Interviewer: Which surface of the target, a RidA family protein from Streptomyces, does this minibinder cover? Here are the sequences.

Target: MPLDAHGKLVGEGDAVRQARQVVANLEEQLRAVGSGLAHVVATDVYVVSTDPAALSAVWDVVESSGLSTGPHSSTLLGVACLGYTGQLVEITATAVVPEPS

Starting binder: RRRRWLRITMPAEPDDDDPNALFAVAAVALRDGERDASFEDDDFVAEIKDNVIRVRKKKGSKWIDMSIRFEDD

Designer: It covers the edge of a target strand and the neighboring helix. The binder's first strand pairs with that edge, and its first helix lies against the target's helix. All structures and outcomes here are computed predictions, untested by experiment. Each trial is compared with the parent, the best design so far, and every substitution is in the binder.

Interviewer: What happens with F23Y, I64F and D65R?

Designer: Phe23 rests on target Gln29, Ile64 has no stable contact, and Asp65 sits near the like-charged target Glu90. The trio underperforms in silico. Tyr23 still meets Gln29, Phe64 grazes target Tyr84, and the Arg65 backbone hydrogen-bonds to that tyrosine. With the repulsion gone, these contacts don't explain the setback.

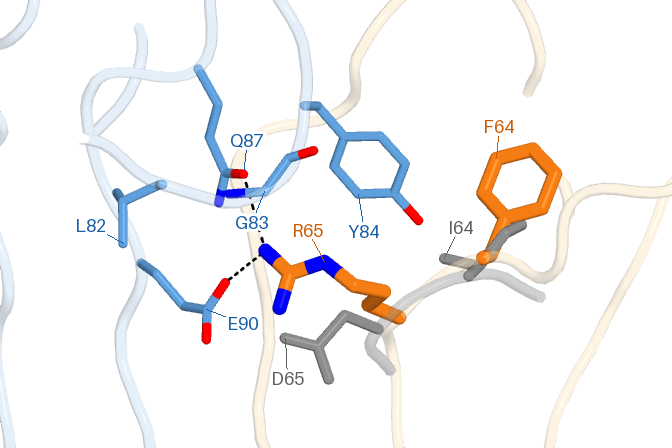
D65R and I64F are shown near target Tyr84 and Glu90, with old side chains gray, new ones orange and target residues blue. Each close-up shows one of several predicted models, with close polar atoms joined by dashes; the text goes by what most predictions agree on, which may be fewer bonds.

Interviewer: What about R31I?

Designer: Arg31, on the binder's helix, lies against target Val33 and hydrogen-bonds to its backbone. The substitution is predicted to impair binding severely. Ile31 touches Val33 without that bond, and binder Leu6 and Ile8 shift their packing. A short, branched side chain may fit poorly where a long, flexible one reaches the end of the target's helix.

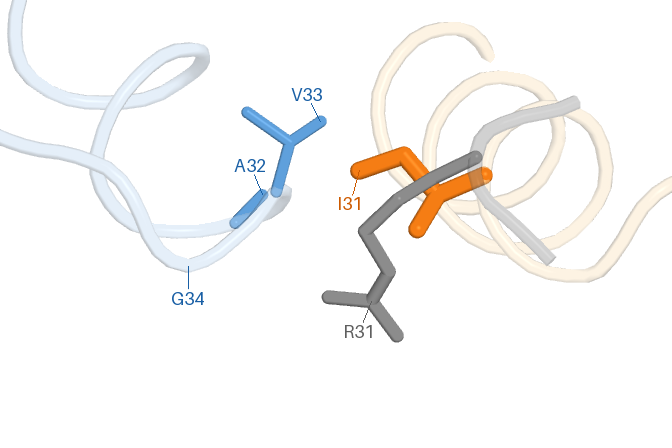
R31I is shown beside target Ala32, Val33 and Gly34.

Interviewer: And R2E?

Designer: Arg2, at the start of the chain, only brushes target Glu99. Reversing its charge is predicted to be neutral, so the parent stays. Glu2 is just as peripheral, which probably makes its charge unimportant.

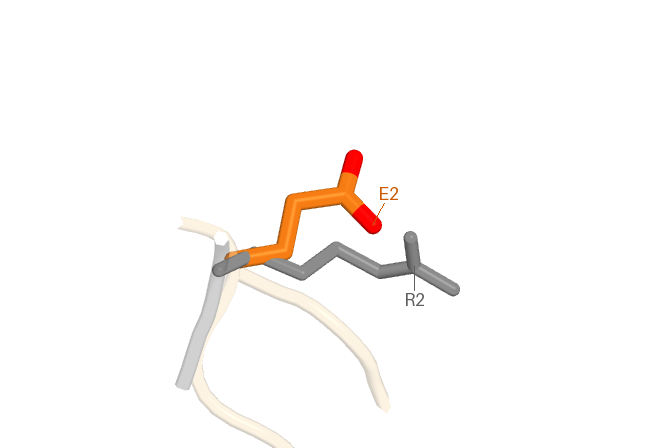
R2E is shown with no target residue close enough to draw.

Interviewer: How does E71W fare?

Designer: Glu71, on the binder's last strand, has no lasting contact with the target. This variant outperforms the parent in silico and replaces it. Trp71 settles against target Thr94, while binder Trp5 gains contact with target Ala95 and binder Arg7 forms a salt bridge with target Asp44. The broad ring plausibly covers more of the target's sheet and helps seat the pairing strand.

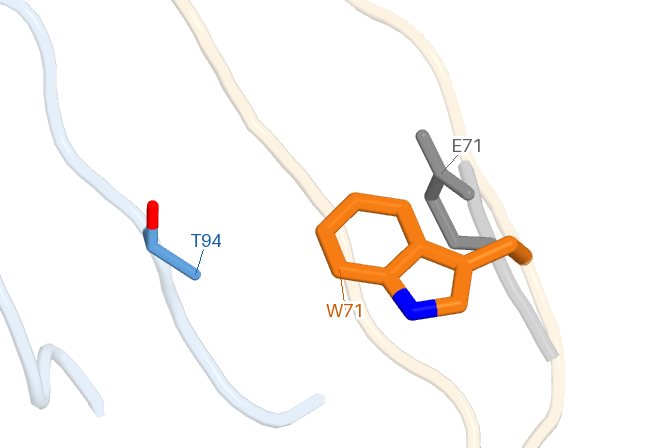
E71W is shown with target Thr94.

Interviewer: What do R7E, V28W and R31M do?

Designer: Arg7 pairs with target Asp44, touches target Thr92 and hydrogen-bonds to target Thr94. Val28 skims target Ala32 and Val33, where Arg31 also binds. The calculation strongly disfavors the set. Glu7 keeps only Thr92, Trp28 hardly reaches Ala32, and Met31 touches Val33 without a hydrogen bond. Placing an acid near Asp44 is a likely cost, though it isn't isolated here.

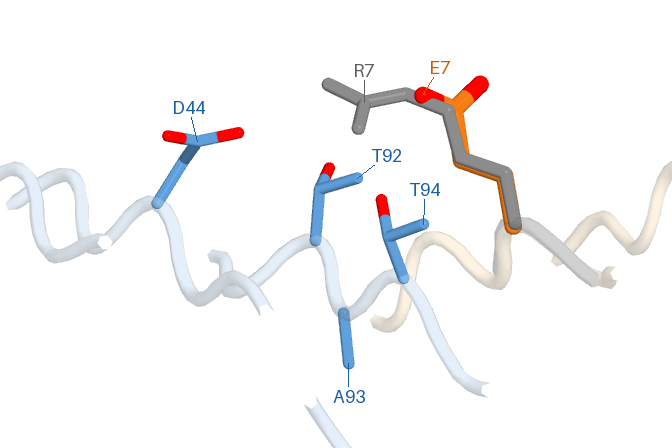
R7E is shown with target Asp44, Thr92 and Thr94.

Interviewer: Take M10Y, A12F and V28L.

Designer: Met10 nestles among target Val22, Asn25, Leu26 and Gln29, and its backbone pairs with target Ile91. Ala12 touches target Gln18 and pairs with target Val89, while Val28 skims the target's helix. Together the substitutions are expected to hurt badly. Leu28 reaches target Val33, but Tyr10 retains only Gln29, Phe12 loses its hold, and both backbone pairings disappear. The rings may be too bulky for this end of the strand to lie flat.

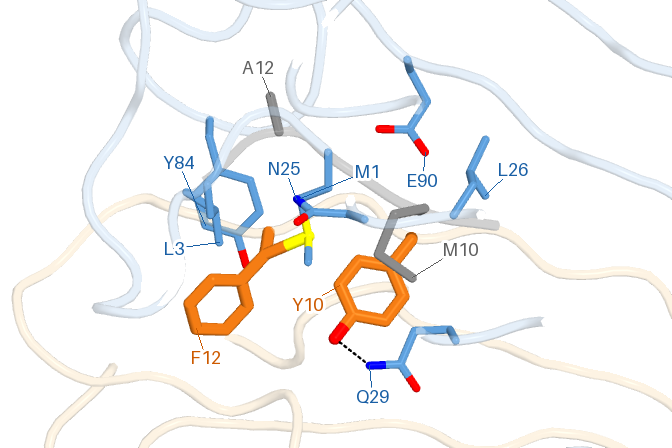
M10Y and A12F are shown with target Asn25, Leu26, Gln29 and Tyr84.

Interviewer: What of P14A, A24S and R31M?

Designer: Pro14 has no stable contact, the Ala24 backbone hydrogen-bonds to target Gln29, and Arg31 holds target Val33. The result is about level in silico, and nothing is carried forward. The Ala14 backbone bonds to target Arg17, Ser24 adds a bond to Gln29, and Met31 still touches Val33. So either Arg31's hydrogen bond is dispensable when a long side chain remains, or the other substitutions compensate.

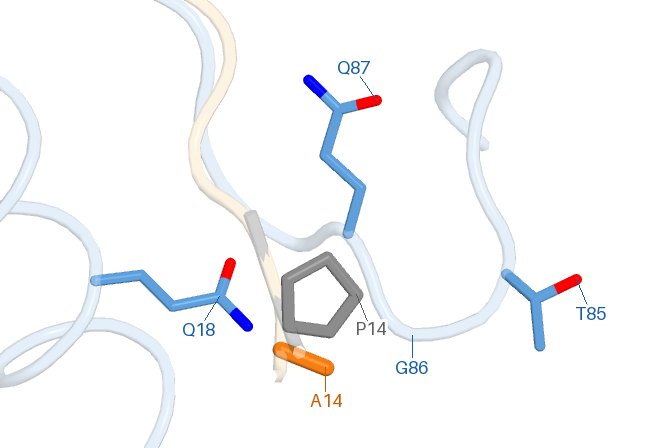
P14A is shown near target Gln18, Thr85, Gly86 and Gln87.

Interviewer: And P14D alone?

Designer: Pro14 lies in a binder loop with no steady partner. The calculation is indifferent to this substitution. Asp14 leans on target Tyr84, but that contact apparently adds little, and the parent stands.

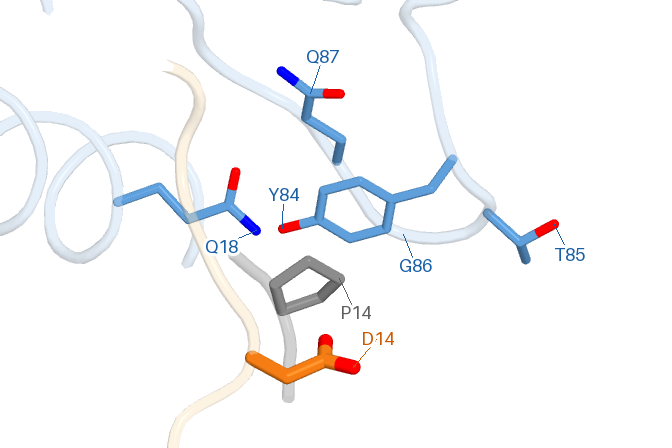
P14D is shown near target Gln18, Tyr84 and Gln87.

Interviewer: How about W5V, I8L and P11L?

Designer: All lie on the pairing strand. Trp5 covers target Val41, Ala95 and Val96; Ile8 fits against target Leu26, Gln29 and Ala93; Pro11 meets target Glu90. The combination is predicted to be highly deleterious. Val5 makes only glancing contact, Leu8 trades its packing against Ala93 for target Leu30, and Leu11 moves to target Gln87. Binder Ala12 also loses its pairing with target Val89. Lost bulk and a displaced strand could both contribute.

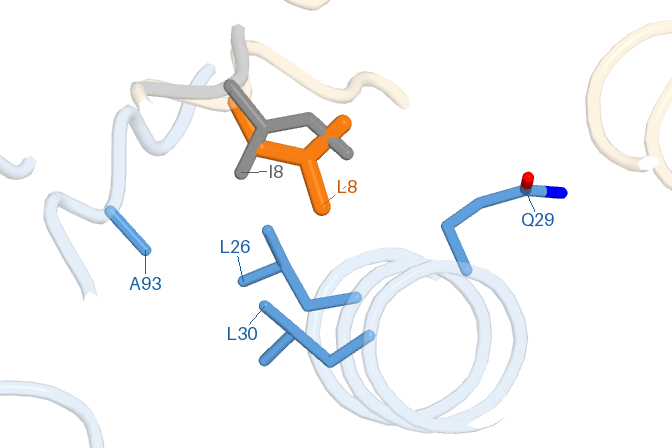
I8L is shown among target Leu26, Gln29, Leu30 and Ala93.

Interviewer: What follows from P11R, F23A and D65V?

Designer: Pro11 touches target Glu90, Asp65 sits near that same acid, and Phe23 lies on target Gln29. This variant underperforms by a wide margin in silico. Arg11 gains a salt bridge to Glu90 and Val65 removes the repulsion, but Ala23 scarcely reaches Gln29, and the binder's Glu13 backbone loses its bond to target Gln21. Better charge pairing seemingly cannot offset what is lost.

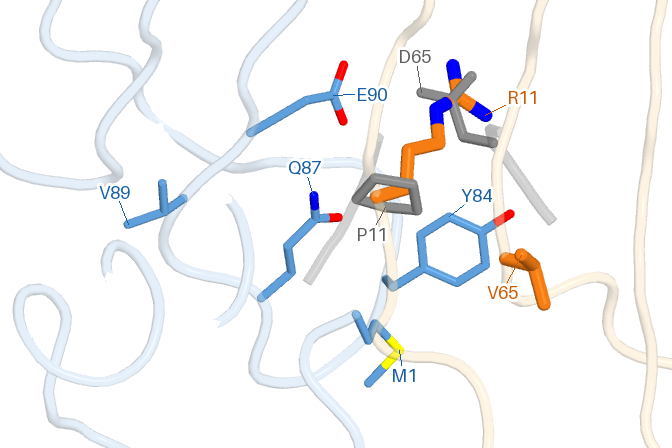
P11R and D65V are shown with target Tyr84, Gln87 and Glu90.

Interviewer: What does R2H do?

Designer: Arg2 has only its faint contact with target Glu99. Histidine is expected neither to help nor to hurt, and is not kept. It grazes Glu99 as glutamate does, again suggesting a tolerant position.

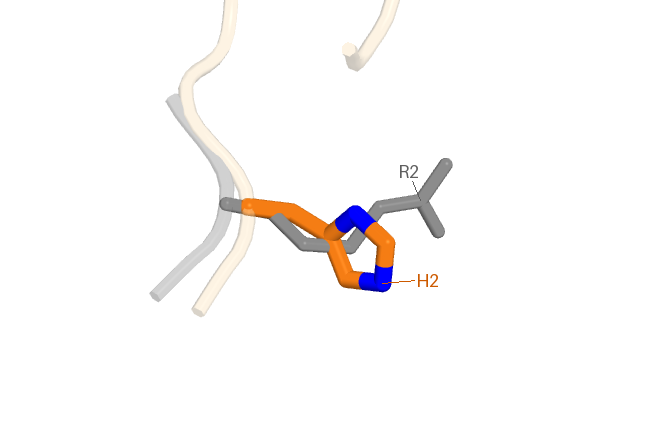
R2H is shown without any nearby target residue.

Interviewer: And L6F, A12T and W71H?

Designer: Leu6 sits among target Leu30, Ala95 and Val97, Ala12 against target Gln18 and Val89, and Trp71 on target Thr94. These substitutions are predicted to impair binding greatly. Phe6 also reaches target Val33 and Ser35, and Thr12 adds a hydrogen bond to the Val89 backbone, but His71 leaves Thr94 and binder Trp5 shifts. Losing Trp71 may matter, as may crowding at the other positions. New contacts need not mean a better fit.

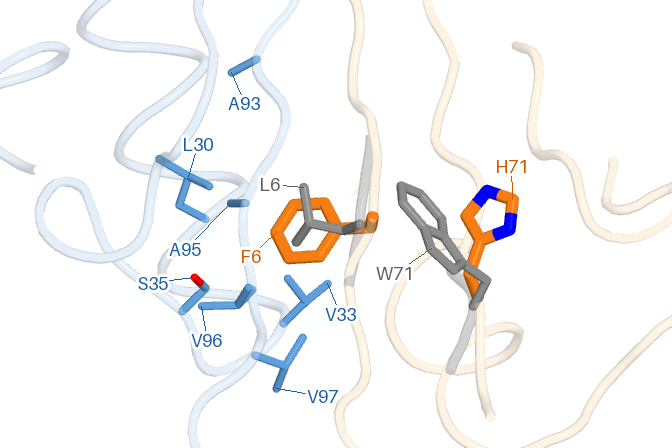
L6F and W71H are shown with target Leu30, Val33, Ala95 and Val97.

Interviewer: What about A12Q by itself?

Designer: Ala12 sits just past the binder's first strand, against target Gln18 and Val89. Glutamine is disfavored by the calculation. It keeps the Val89 pairing and touches target Gln21, but the binder's Glu13 backbone loses its bond to Gln21. That bond also vanishes in the variants containing Phe12 or Thr12, suggesting that a small residue lets this loop lie close.

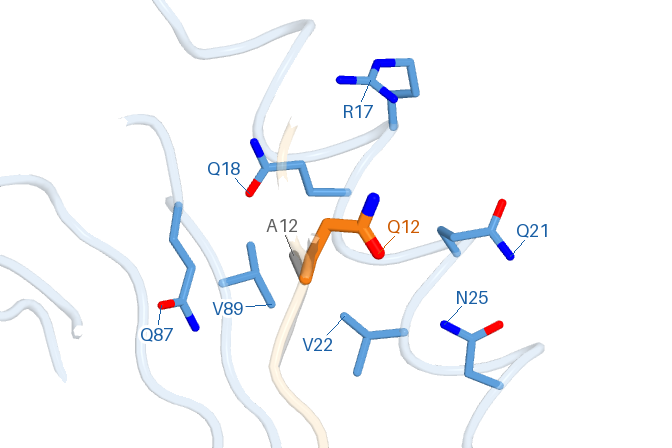
A12Q is shown with target Gln18, Gln21 and Val89.

Interviewer: How do R2K, E13I and K62R fare?

Designer: Arg2 brushes target Glu99, Glu13 bonds through its backbone to target Gln21, and Lys62 has no stable contact. The set is predicted to be beneficial and becomes the parent. The new residues make the same contacts as the old, but binder Ala12 gains a backbone hydrogen bond to target Tyr84, and binder Asn20 adds a bond to target Gln29. Ile13 might settle the loop, though no single substitution can take the credit.

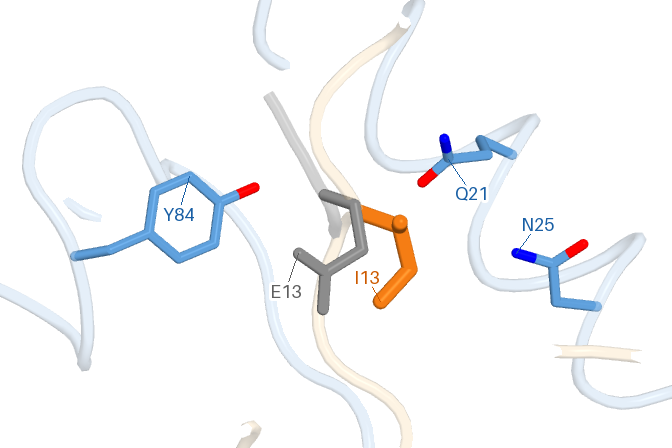
E13I is shown near target Gln21, Asn25 and Tyr84.

Interviewer: Consider D15E, V25K and R31K.

Designer: Asp15 forms a salt bridge with target Arg17, Val25 has no steady partner, and Arg31 holds target Val33. The predicted effect is neutral, leaving the parent in place. Glu15 loses the bridge, Lys25 finds no partner, and Lys31 reproduces both the packing and the hydrogen bond of arginine. Lysine seems an adequate stand-in, and the bridge may be expendable.

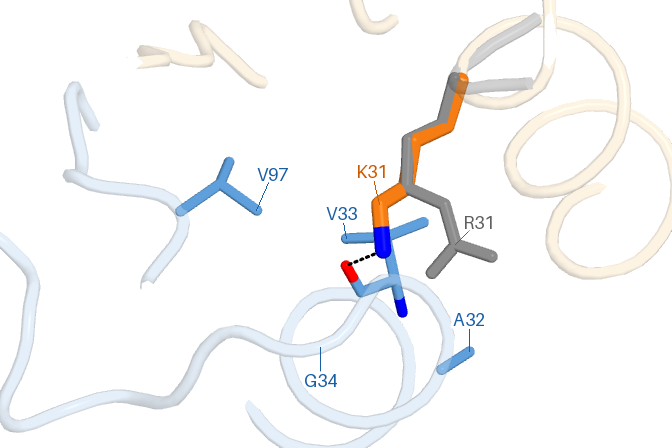
R31K is shown with target Ala32, Val33 and Gly34.

Interviewer: What happens with M10E?

Designer: Met10 lies against target Val22, Asn25, Leu26 and Gln29. Glutamate there is expected to hurt. It preserves the backbone pairing with target Ile91 but gives up Leu26 and Gln29. A charged group probably pays for shedding water in this partly nonpolar site, which flexible, uncharged methionine fills more readily.

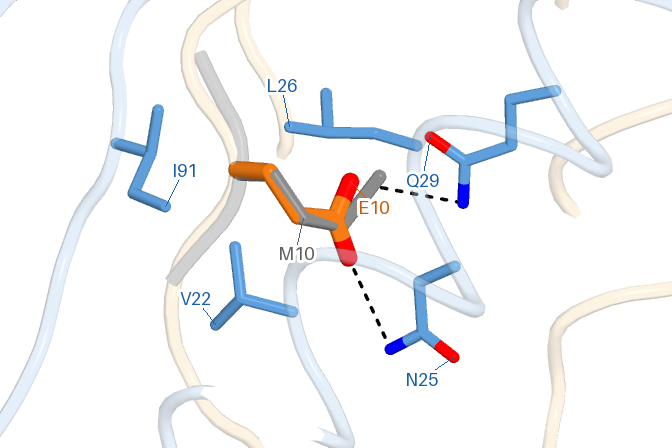
M10E is shown among target Val22, Asn25, Leu26, Gln29 and Ile91.

Interviewer: And L6M, D65I and F70G?

Designer: Leu6 contacts target Leu30, Ala95 and Val97, Asp65 abuts target Glu90, and Phe70 covers target Val33 and Val97. The calculation heavily disfavors this variant. It yields no reliable bound arrangement, so new contacts cannot be described. Glycine removes a ring and tends to destabilize strands, which could undermine both fold and interface, but the cause is unresolved.

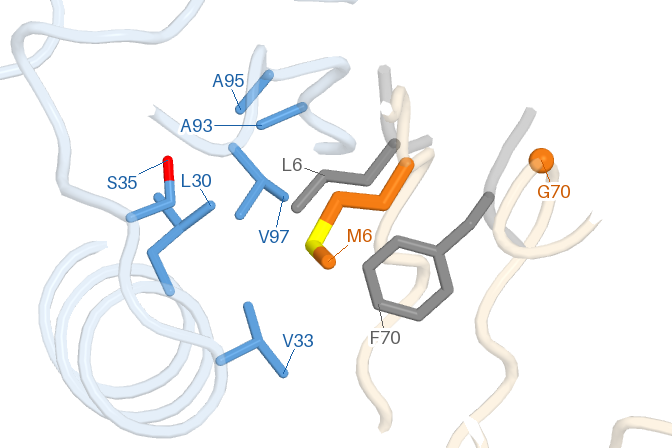
L6M and F70G are shown with target Leu30, Val33, Ala95 and Val97.

Interviewer: Which design is best overall?

Designer: The one carrying E71W, R2K, E13I and K62R. It far outperforms the starting binder in silico, and its interface is predicted with confidence.

Final binder: RKRRWLRITMPAIPDDDDPNALFAVAAVALRDGERDASFEDDDFVAEIKDNVIRVRKKKGSRWIDMSIRFWDD

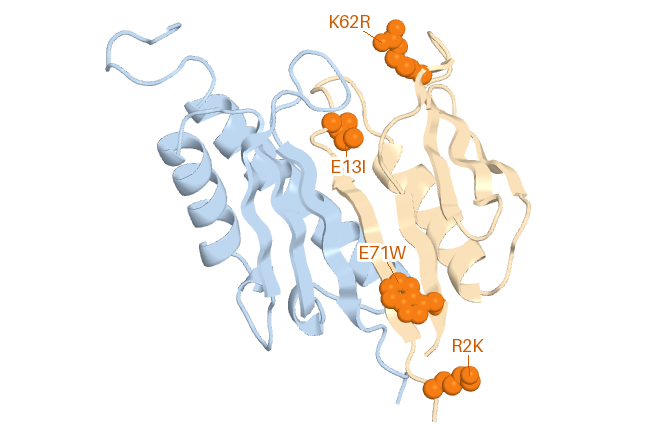
The whole final complex is shown with the target pale blue, the binder pale orange and side chains that differ from the start as orange spheres.

Interviewer: So what does this target want from a binder?

Designer: The predictions favor a strand that pairs along the target's edge from Val89 to Val97 and presents nonpolar side chains to the adjacent helix, as binder Leu6, Ile8 and Met10 do. On the strand's other face, they favor keeping a large aromatic at binder position 5 and arginine at 7, near target Asp44. Tryptophan at binder position 71 extends coverage of target Thr94. Binder position 12 does best small, and position 31 long and flexible. The binder's Phe23 and Phe70 look worth retaining, although they, like positions 5 to 8, change only in combinations. Binder positions 2 and 14 appear tolerant.

The predictions argue against an acid at binder position 10 and probably 7, added bulk at 12, isoleucine at 31, and gaining a contact at the expense of the existing packing and backbone hydrogen bonds.